Biochemist: How does a small helical protein cover a greasy patch bordered by charges and backbone groups that still need hydrogen-bond partners? Our target is V-type ATP synthase subunit F, and the binder is an 86-residue minibinder.

The target sequence: MSDHYKIAVLGDQDSVLGFKALGLDVFPAETVEEGRETLHRLARESYAIVYLTEQLAQGLAPEIARYKDDLTPAIILIPGKSGSLGIGMDNVKKSVERAVGADIL

The starting binder: QKKDEEDERKIEEPLIIILDSFRERIEKAESPEDYEEVIDGGRFFKRYLREQAKDSGDEEVRDVFEIAIARVDSIIARVERLKAKQ

This is the structural model for those sequences.
């Protein structure tokens, strides 16, 4: 059985480049036209998940609706550039640990 | 000098964004199928994180991945309970 995981991240470069650190396939697109072409290409390449920045998604509603009923890709919206990126490792660990504790209860 | 901290920060921020996307999808879920999609995505992402943790040579980076894996497990368990109540 194939164990190849295909997850793409599509959006403006500043918002998506960091996802390379997770090993995800990153596809920069600065305009809606670029995003549309890339999204159609990713759909033909059978990506299971496409994370799409909200900024691009505003102009891609027809495409998102078109793929909503398909098995792949699952299009999941993510925020673009974050205003609070100065938070360090300690805050990340605390946020994850709190969520795990709350979810267990 | 502080290169290790920048490397950890590089993986933490994208992880937070993806983990937060699960919360948003749970809040917007209206049907058992929506919950199933969250569960499937979580399982897929967890397998992915495990592979990344195996490939890391830095213990602190591995710890970040392992914390994220635990978070995804908690999310899956919560969503399975929500789905079962539908």
């Amino acid at each position: 059985m194939s164990d190849h995981y295909k997850i793409a991240v599509l959006g403006d470069q500043d918002s998506v480049l960091g996802f390379k650190a997770l090993g995800l396939d990153v596809f920069p697109a600065e305009t809606v036209e670029e995003g549309r072409e890339t999204l159609h290409r990713l759909a033909r390449e059978s990506y299971a998940i496409v994370y799409l920045t909200e900024q691009l998604a505003q102009g891609l509603a027809p495409e998102i609706a078109r793929y909503k009923d398909d098995l792949t890709p699952a299009i999941i919206l993510i925020p673009g550039k974050s205003g609070s990126l100065g938070i360090g490792m300690d805050n990340v660990k605390k946020s994850v640990e709190r969520a795990v504790g709350a979810d267990i209860l | 000098q502080k290169k290790d901290e920048e490397d950890e920060r590089k993986i933490e921020e994208p992880l937070i964004i993806i983990l937060d996307s699960f919360r948003e999808r749970i809040e917007k879920a209206e049907s058992p199928e929506d919950y199933e999609e969250v569960i499937d995505g979580g399982r897929f992402f967890k397998r992915y994180l495990r592979e990344q943790a195996k490939d890391s040579g830095d213990e602190e980076v591995r710890d970040v991945f392992e914390i994220a894996i635990a978070r995804v497990d908690s999310i899956i368990a919560r969503v399975e309970r929500l789905k079962a109540k539908q």

Structural biologist: It has to bury nonpolar surface without stranding polar atoms. All structures and binding outcomes here come from computed models of the complex, not from measurements.

Biochemist: The opening round tries P14L in the binder's first helix. The starting design has no reliable placement, so P14 has no assignable contacts. Does the substitution hurt binding?

Structural biologist: Yes, it hurts predicted binding. The variant cannot be placed reliably either, so contacts offer no explanation. The start remains the incumbent, our best design so far.

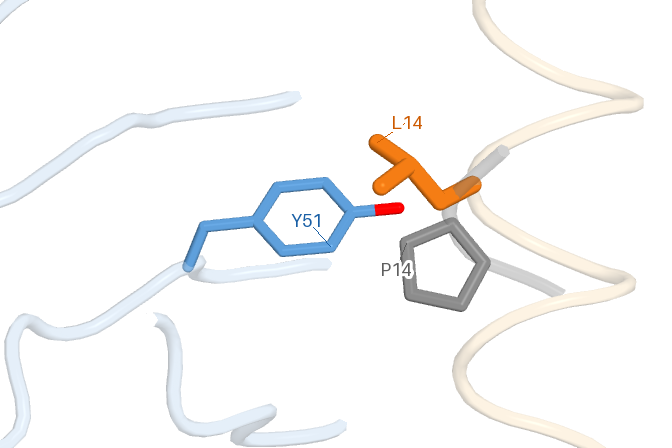
P14L near target Y51, with the old binder overlaid on the new pose, the old side chain gray, the new orange and target residues blue. Throughout, dashed lines are the polar contacts of just the one model drawn; a bond that most other predictions lack is treated as absent in the text.

Biochemist: Binder Y48, in helix 2, also lacks assignable contacts. Does Y48H leave binding intact?

Structural biologist: Yes, and predicted binding improves greatly, making this the incumbent. H48 nestles against target I7, G23 and L24 and hydrogen-bonds to the backbone of L22. A compact ring with polar nitrogens probably suits a spot mixing hydrocarbon with available backbone.

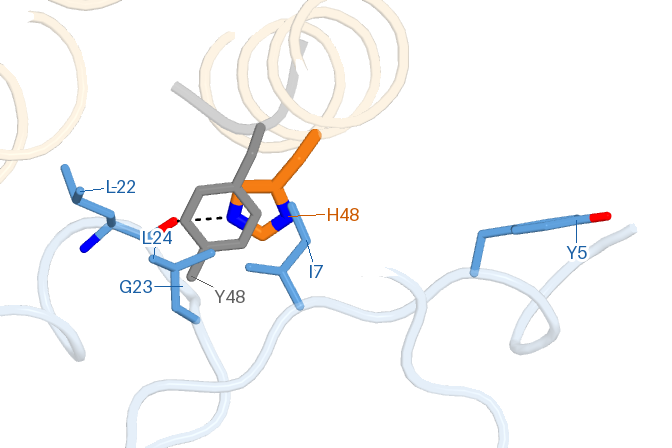
Y48H with target Y5, I7, L22, G23 and L24.

Biochemist: Binder I18, in helix 1, rests on target F19 and Y51. Can I18L be regarded as beneficial?

Structural biologist: No, it is predicted to be highly detrimental. Leucine keeps both partners and adds target L22, but the binder shifts. Isoleucine's branching near the backbone may fit this aromatic surface better.

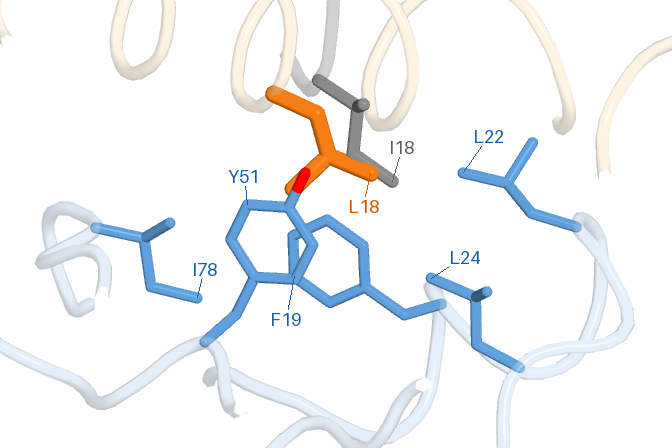
I18L with target F19, L22, L24, Y51 and I78.

Biochemist: Binder Q52, in helix 2, touches target L22. Does binding survive Q52R intact?

Structural biologist: Yes, predicted binding is about the same, so the incumbent stays. Arginine touches target L22 and G23 in a shifted pose. Both side chains offer a hydrocarbon stem and polar tip, which may suffice.

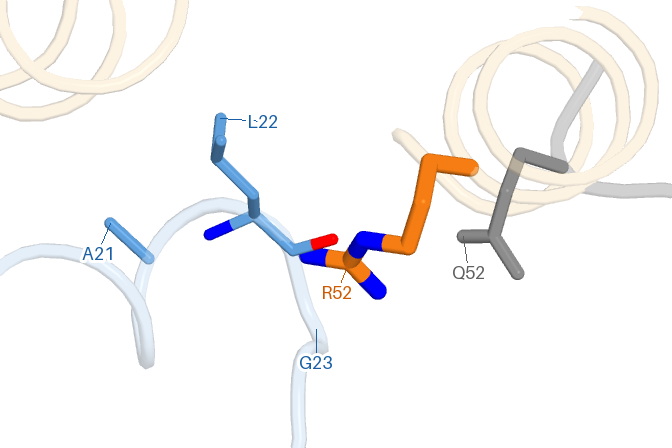
Q52R with target A21, L22 and G23.

Biochemist: In the incumbent, P14 lies against target F19 and L22. Is the P14V version a better binder?

Structural biologist: No, it is predicted to be far poorer, and it loses any dependable placement. Valine is also nonpolar, so proline's ring shape or its effect on the helix may be what matters.

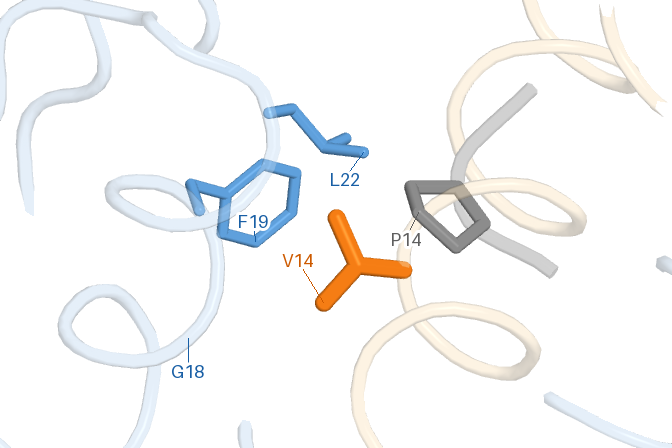
P14V with target G18, F19 and L22.

Biochemist: Back to binder I18, against target F19 and Y51. Does I18Y hurt binding?

Structural biologist: Yes, predicted binding suffers badly, and no convincing complex emerges. Aromatic neighbours need not welcome another ring: tyrosine may be too bulky for a space that suits isoleucine.

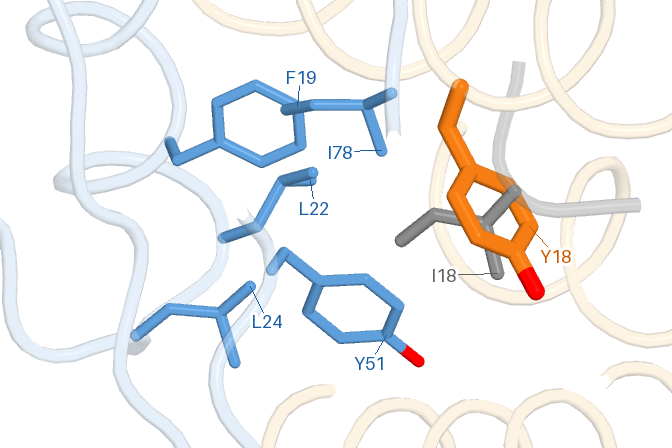
I18Y with target F19, L22, L24, Y51 and I78.

Biochemist: Binder R23, in helix 1, makes no consistent target contact. Does R23M leave binding intact?

Structural biologist: No, it impairs predicted binding. Methionine finds no regular partner either, although the binder moves. The contacts do not explain this loss.

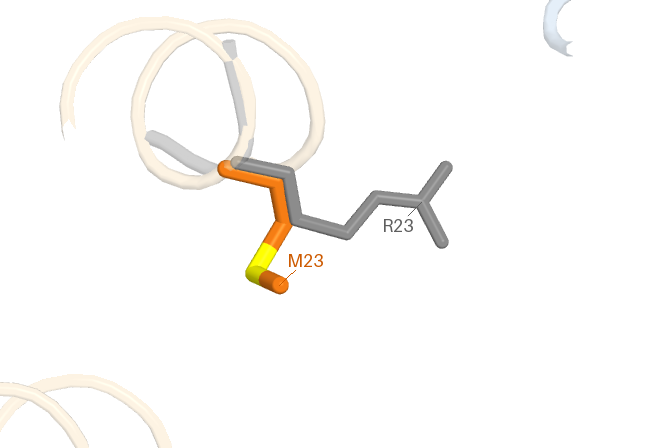
R23M, with the old binder overlaid on the new pose and no target residue near enough to draw.

Biochemist: Binder R71, in helix 3, grazes target A99 and D103. Is R71I beneficial for engaging the target?

Structural biologist: No, it is detrimental in the models. Isoleucine meets target K93, and the pose changes, bringing binder I16 against target M89 and binder L19 against target M89 and V92. These new contacts may come at the expense of the overall fit.

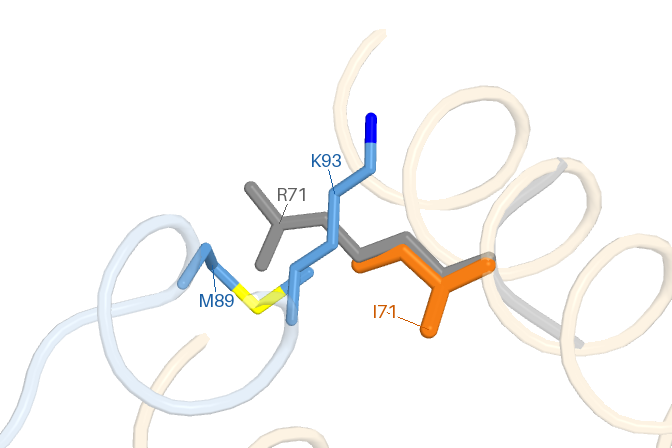
R71I with target M89 and K93, the old binder overlaid on the new pose.

Biochemist: Binder E13, in helix 1, only brushes target V92. Does binding survive E13F intact?

Structural biologist: No, it is predicted to weaken. Phenylalanine lies against target M89, while binder I16 reaches target K93 as the binder repositions. Added hydrophobic surface may again encourage a less favorable arrangement.

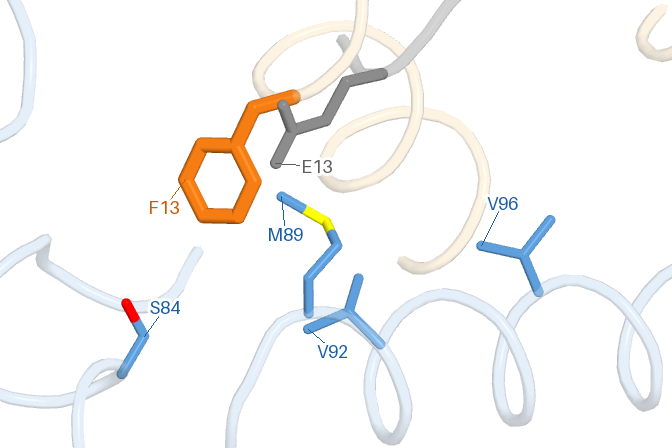
E13F with target S84, M89, V92 and V96.

Biochemist: Binder L15, in helix 1, leans on target L22. Does the L15H version bind better than the incumbent?

Structural biologist: No, it is expected to bind far more poorly, and its position becomes uncertain. Polar histidine is probably a bad replacement in a leucine-to-leucine contact.

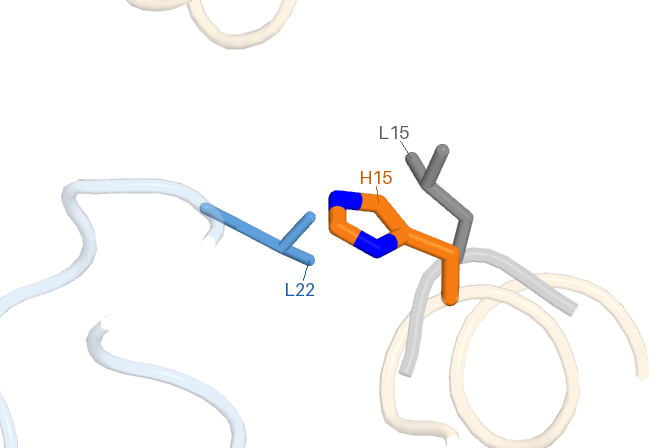
L15H with target L22, the variant overlaid on the earlier design's pose.

Biochemist: This round returns to binder P14, against target F19 and L22. Does P14Y hurt binding?

Structural biologist: Yes, severely in the prediction, leaving no trustworthy placement. With leucine, valine and tyrosine all losing to proline, its particular geometry seems more important than size alone.

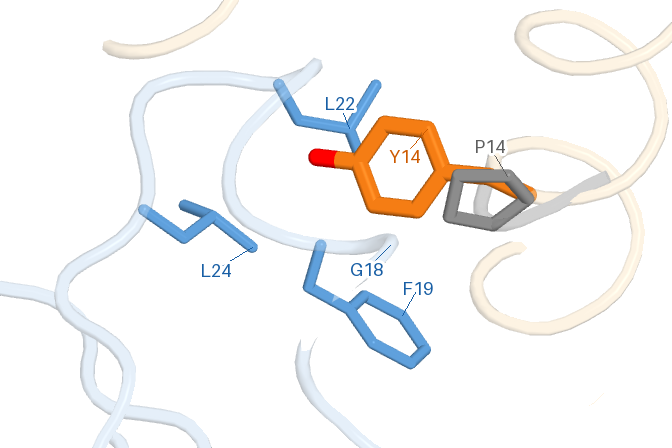
P14Y with target G18, F19, L22 and L24, the variant overlaid on the earlier design's pose.

Biochemist: Binder Q52 still touches target L22. Does Q52M leave binding intact?

Structural biologist: No, it impairs modelled binding, even though methionine touches target L22 and G23 and binder R47 gains contact with target Y5. Arginine at 52 reaches the same pair without a loss, so this position may prefer a polar tip.

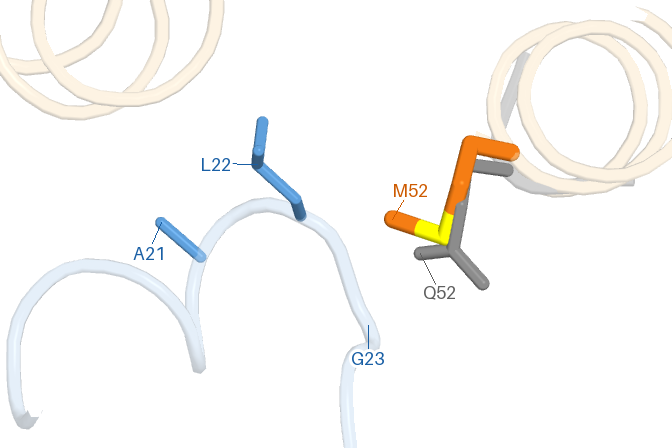
Q52M with target A21, L22 and G23.

Biochemist: Binder H48 contacts target I7, G23 and L24 and hydrogen-bonds to the L22 backbone. Can H48L be considered beneficial?

Structural biologist: No, the predicted harm is large, and the binder no longer docks convincingly. Leucine's side chain cannot make that hydrogen bond, while the original tyrosine presumably has the wrong reach for it.

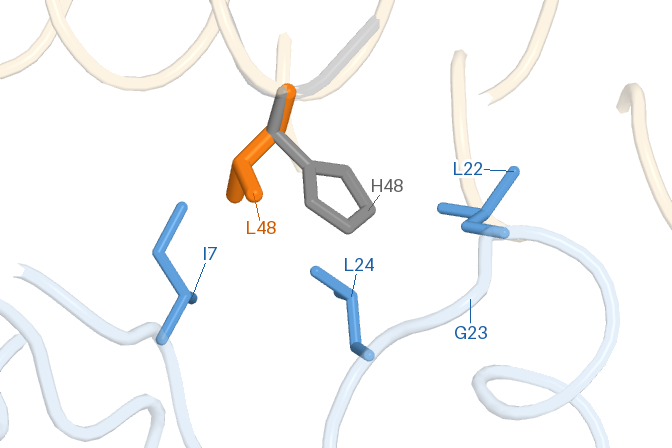
H48L with target I7, L22, G23 and L24, the variant overlaid on the earlier design's pose.

Biochemist: Binder R78, in helix 3, rests against target I104. Does binding survive the charge reversal R78D?

Structural biologist: Yes, predicted binding is essentially intact, though the substitution is not carried forward. The pose shifts and aspartate has no lasting partner, suggesting that the contact with target I104 contributes little.

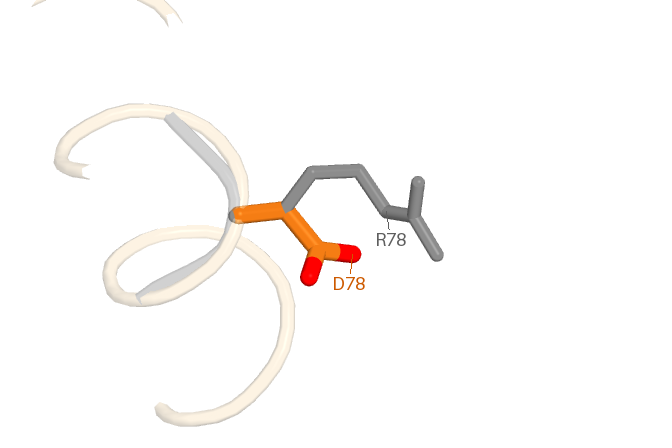
R78D, with the old binder overlaid on the new pose and no target residue near enough to draw.

Biochemist: Binder E37, in helix 2, has no regular target partner. Is the E37K version a better binder than the incumbent?

Structural biologist: Yes, it is predicted to bind better and becomes the incumbent. K37 hydrogen-bonds to the backbone of target K68. Lysine can donate to a carbonyl oxygen, as charged glutamate cannot, which plausibly explains the gain.

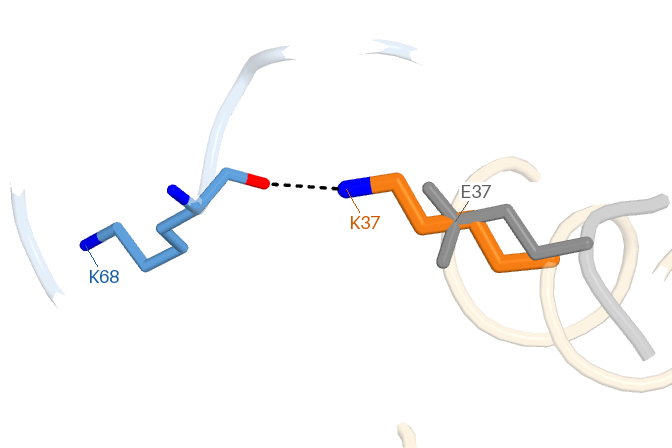
E37K with target K68.

Biochemist: Binder F44, also in helix 2, contacts target Y5 and A48. Does F44V hurt binding?

Structural biologist: No, it helps predicted binding and is kept. Valine retains both partners and adds target strand residues I7 and I49. The smaller, branched side chain probably lets the helix sit more snugly against them.

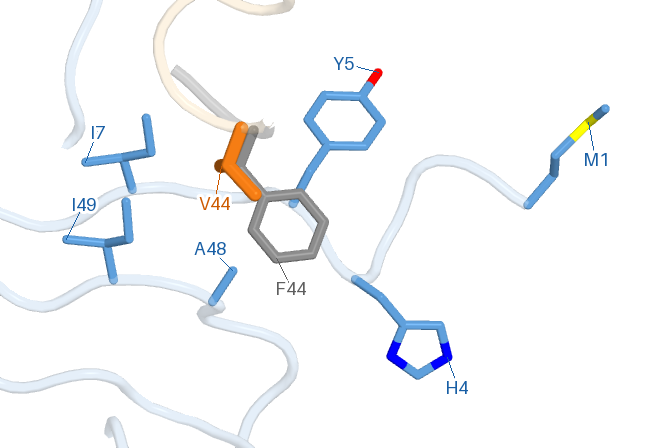
F44V with target M1, H4, Y5, I7, A48 and I49.

Biochemist: Which design comes out best overall?

Structural biologist: E37K+F44V+Y48H, which has a confidently modelled interface and far better predicted binding than the start.

Its sequence: QKKDEEDERKIEEPLIIILDSFRERIEKAESPEDYEKVIDGGRVFKRHLREQAKDSGDEEVRDVFEIAIARVDSIIARVERLKAKQ

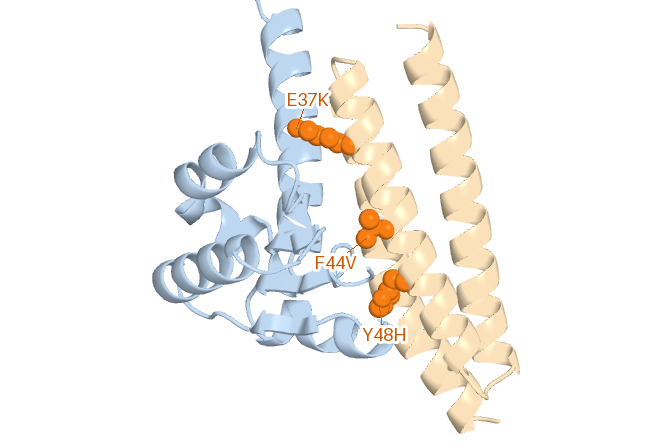
The whole final complex, with the target pale blue, the binder pale orange and the side chains of E37K+F44V+Y48H as orange spheres.

Biochemist: So what does this target want from a binder?

Structural biologist: The predictions favor closely fitted nonpolar side chains over target F19, L22 and Y51: proline at binder position 14, leucine at 15 and isoleucine at 18. Binder I11, I17 and F65 extend that surface, though no substitution tests them.

On binder helix 2, they favor compact valine at 44, a polar-tipped side chain at 52, and hydrogen bonds to the target backbone from lysine at 37 and especially histidine at 48.

They argue against reshaping binder positions 14 and 18, even with a change as mild as I18L, or putting polar histidine at 15. They also disfavor the hydrophobic replacements tried at 13, 23, 48, 52 and 71. Extra greasy contact is no guarantee of better predicted binding here, where shape and well-placed hydrogen bonds appear to matter more.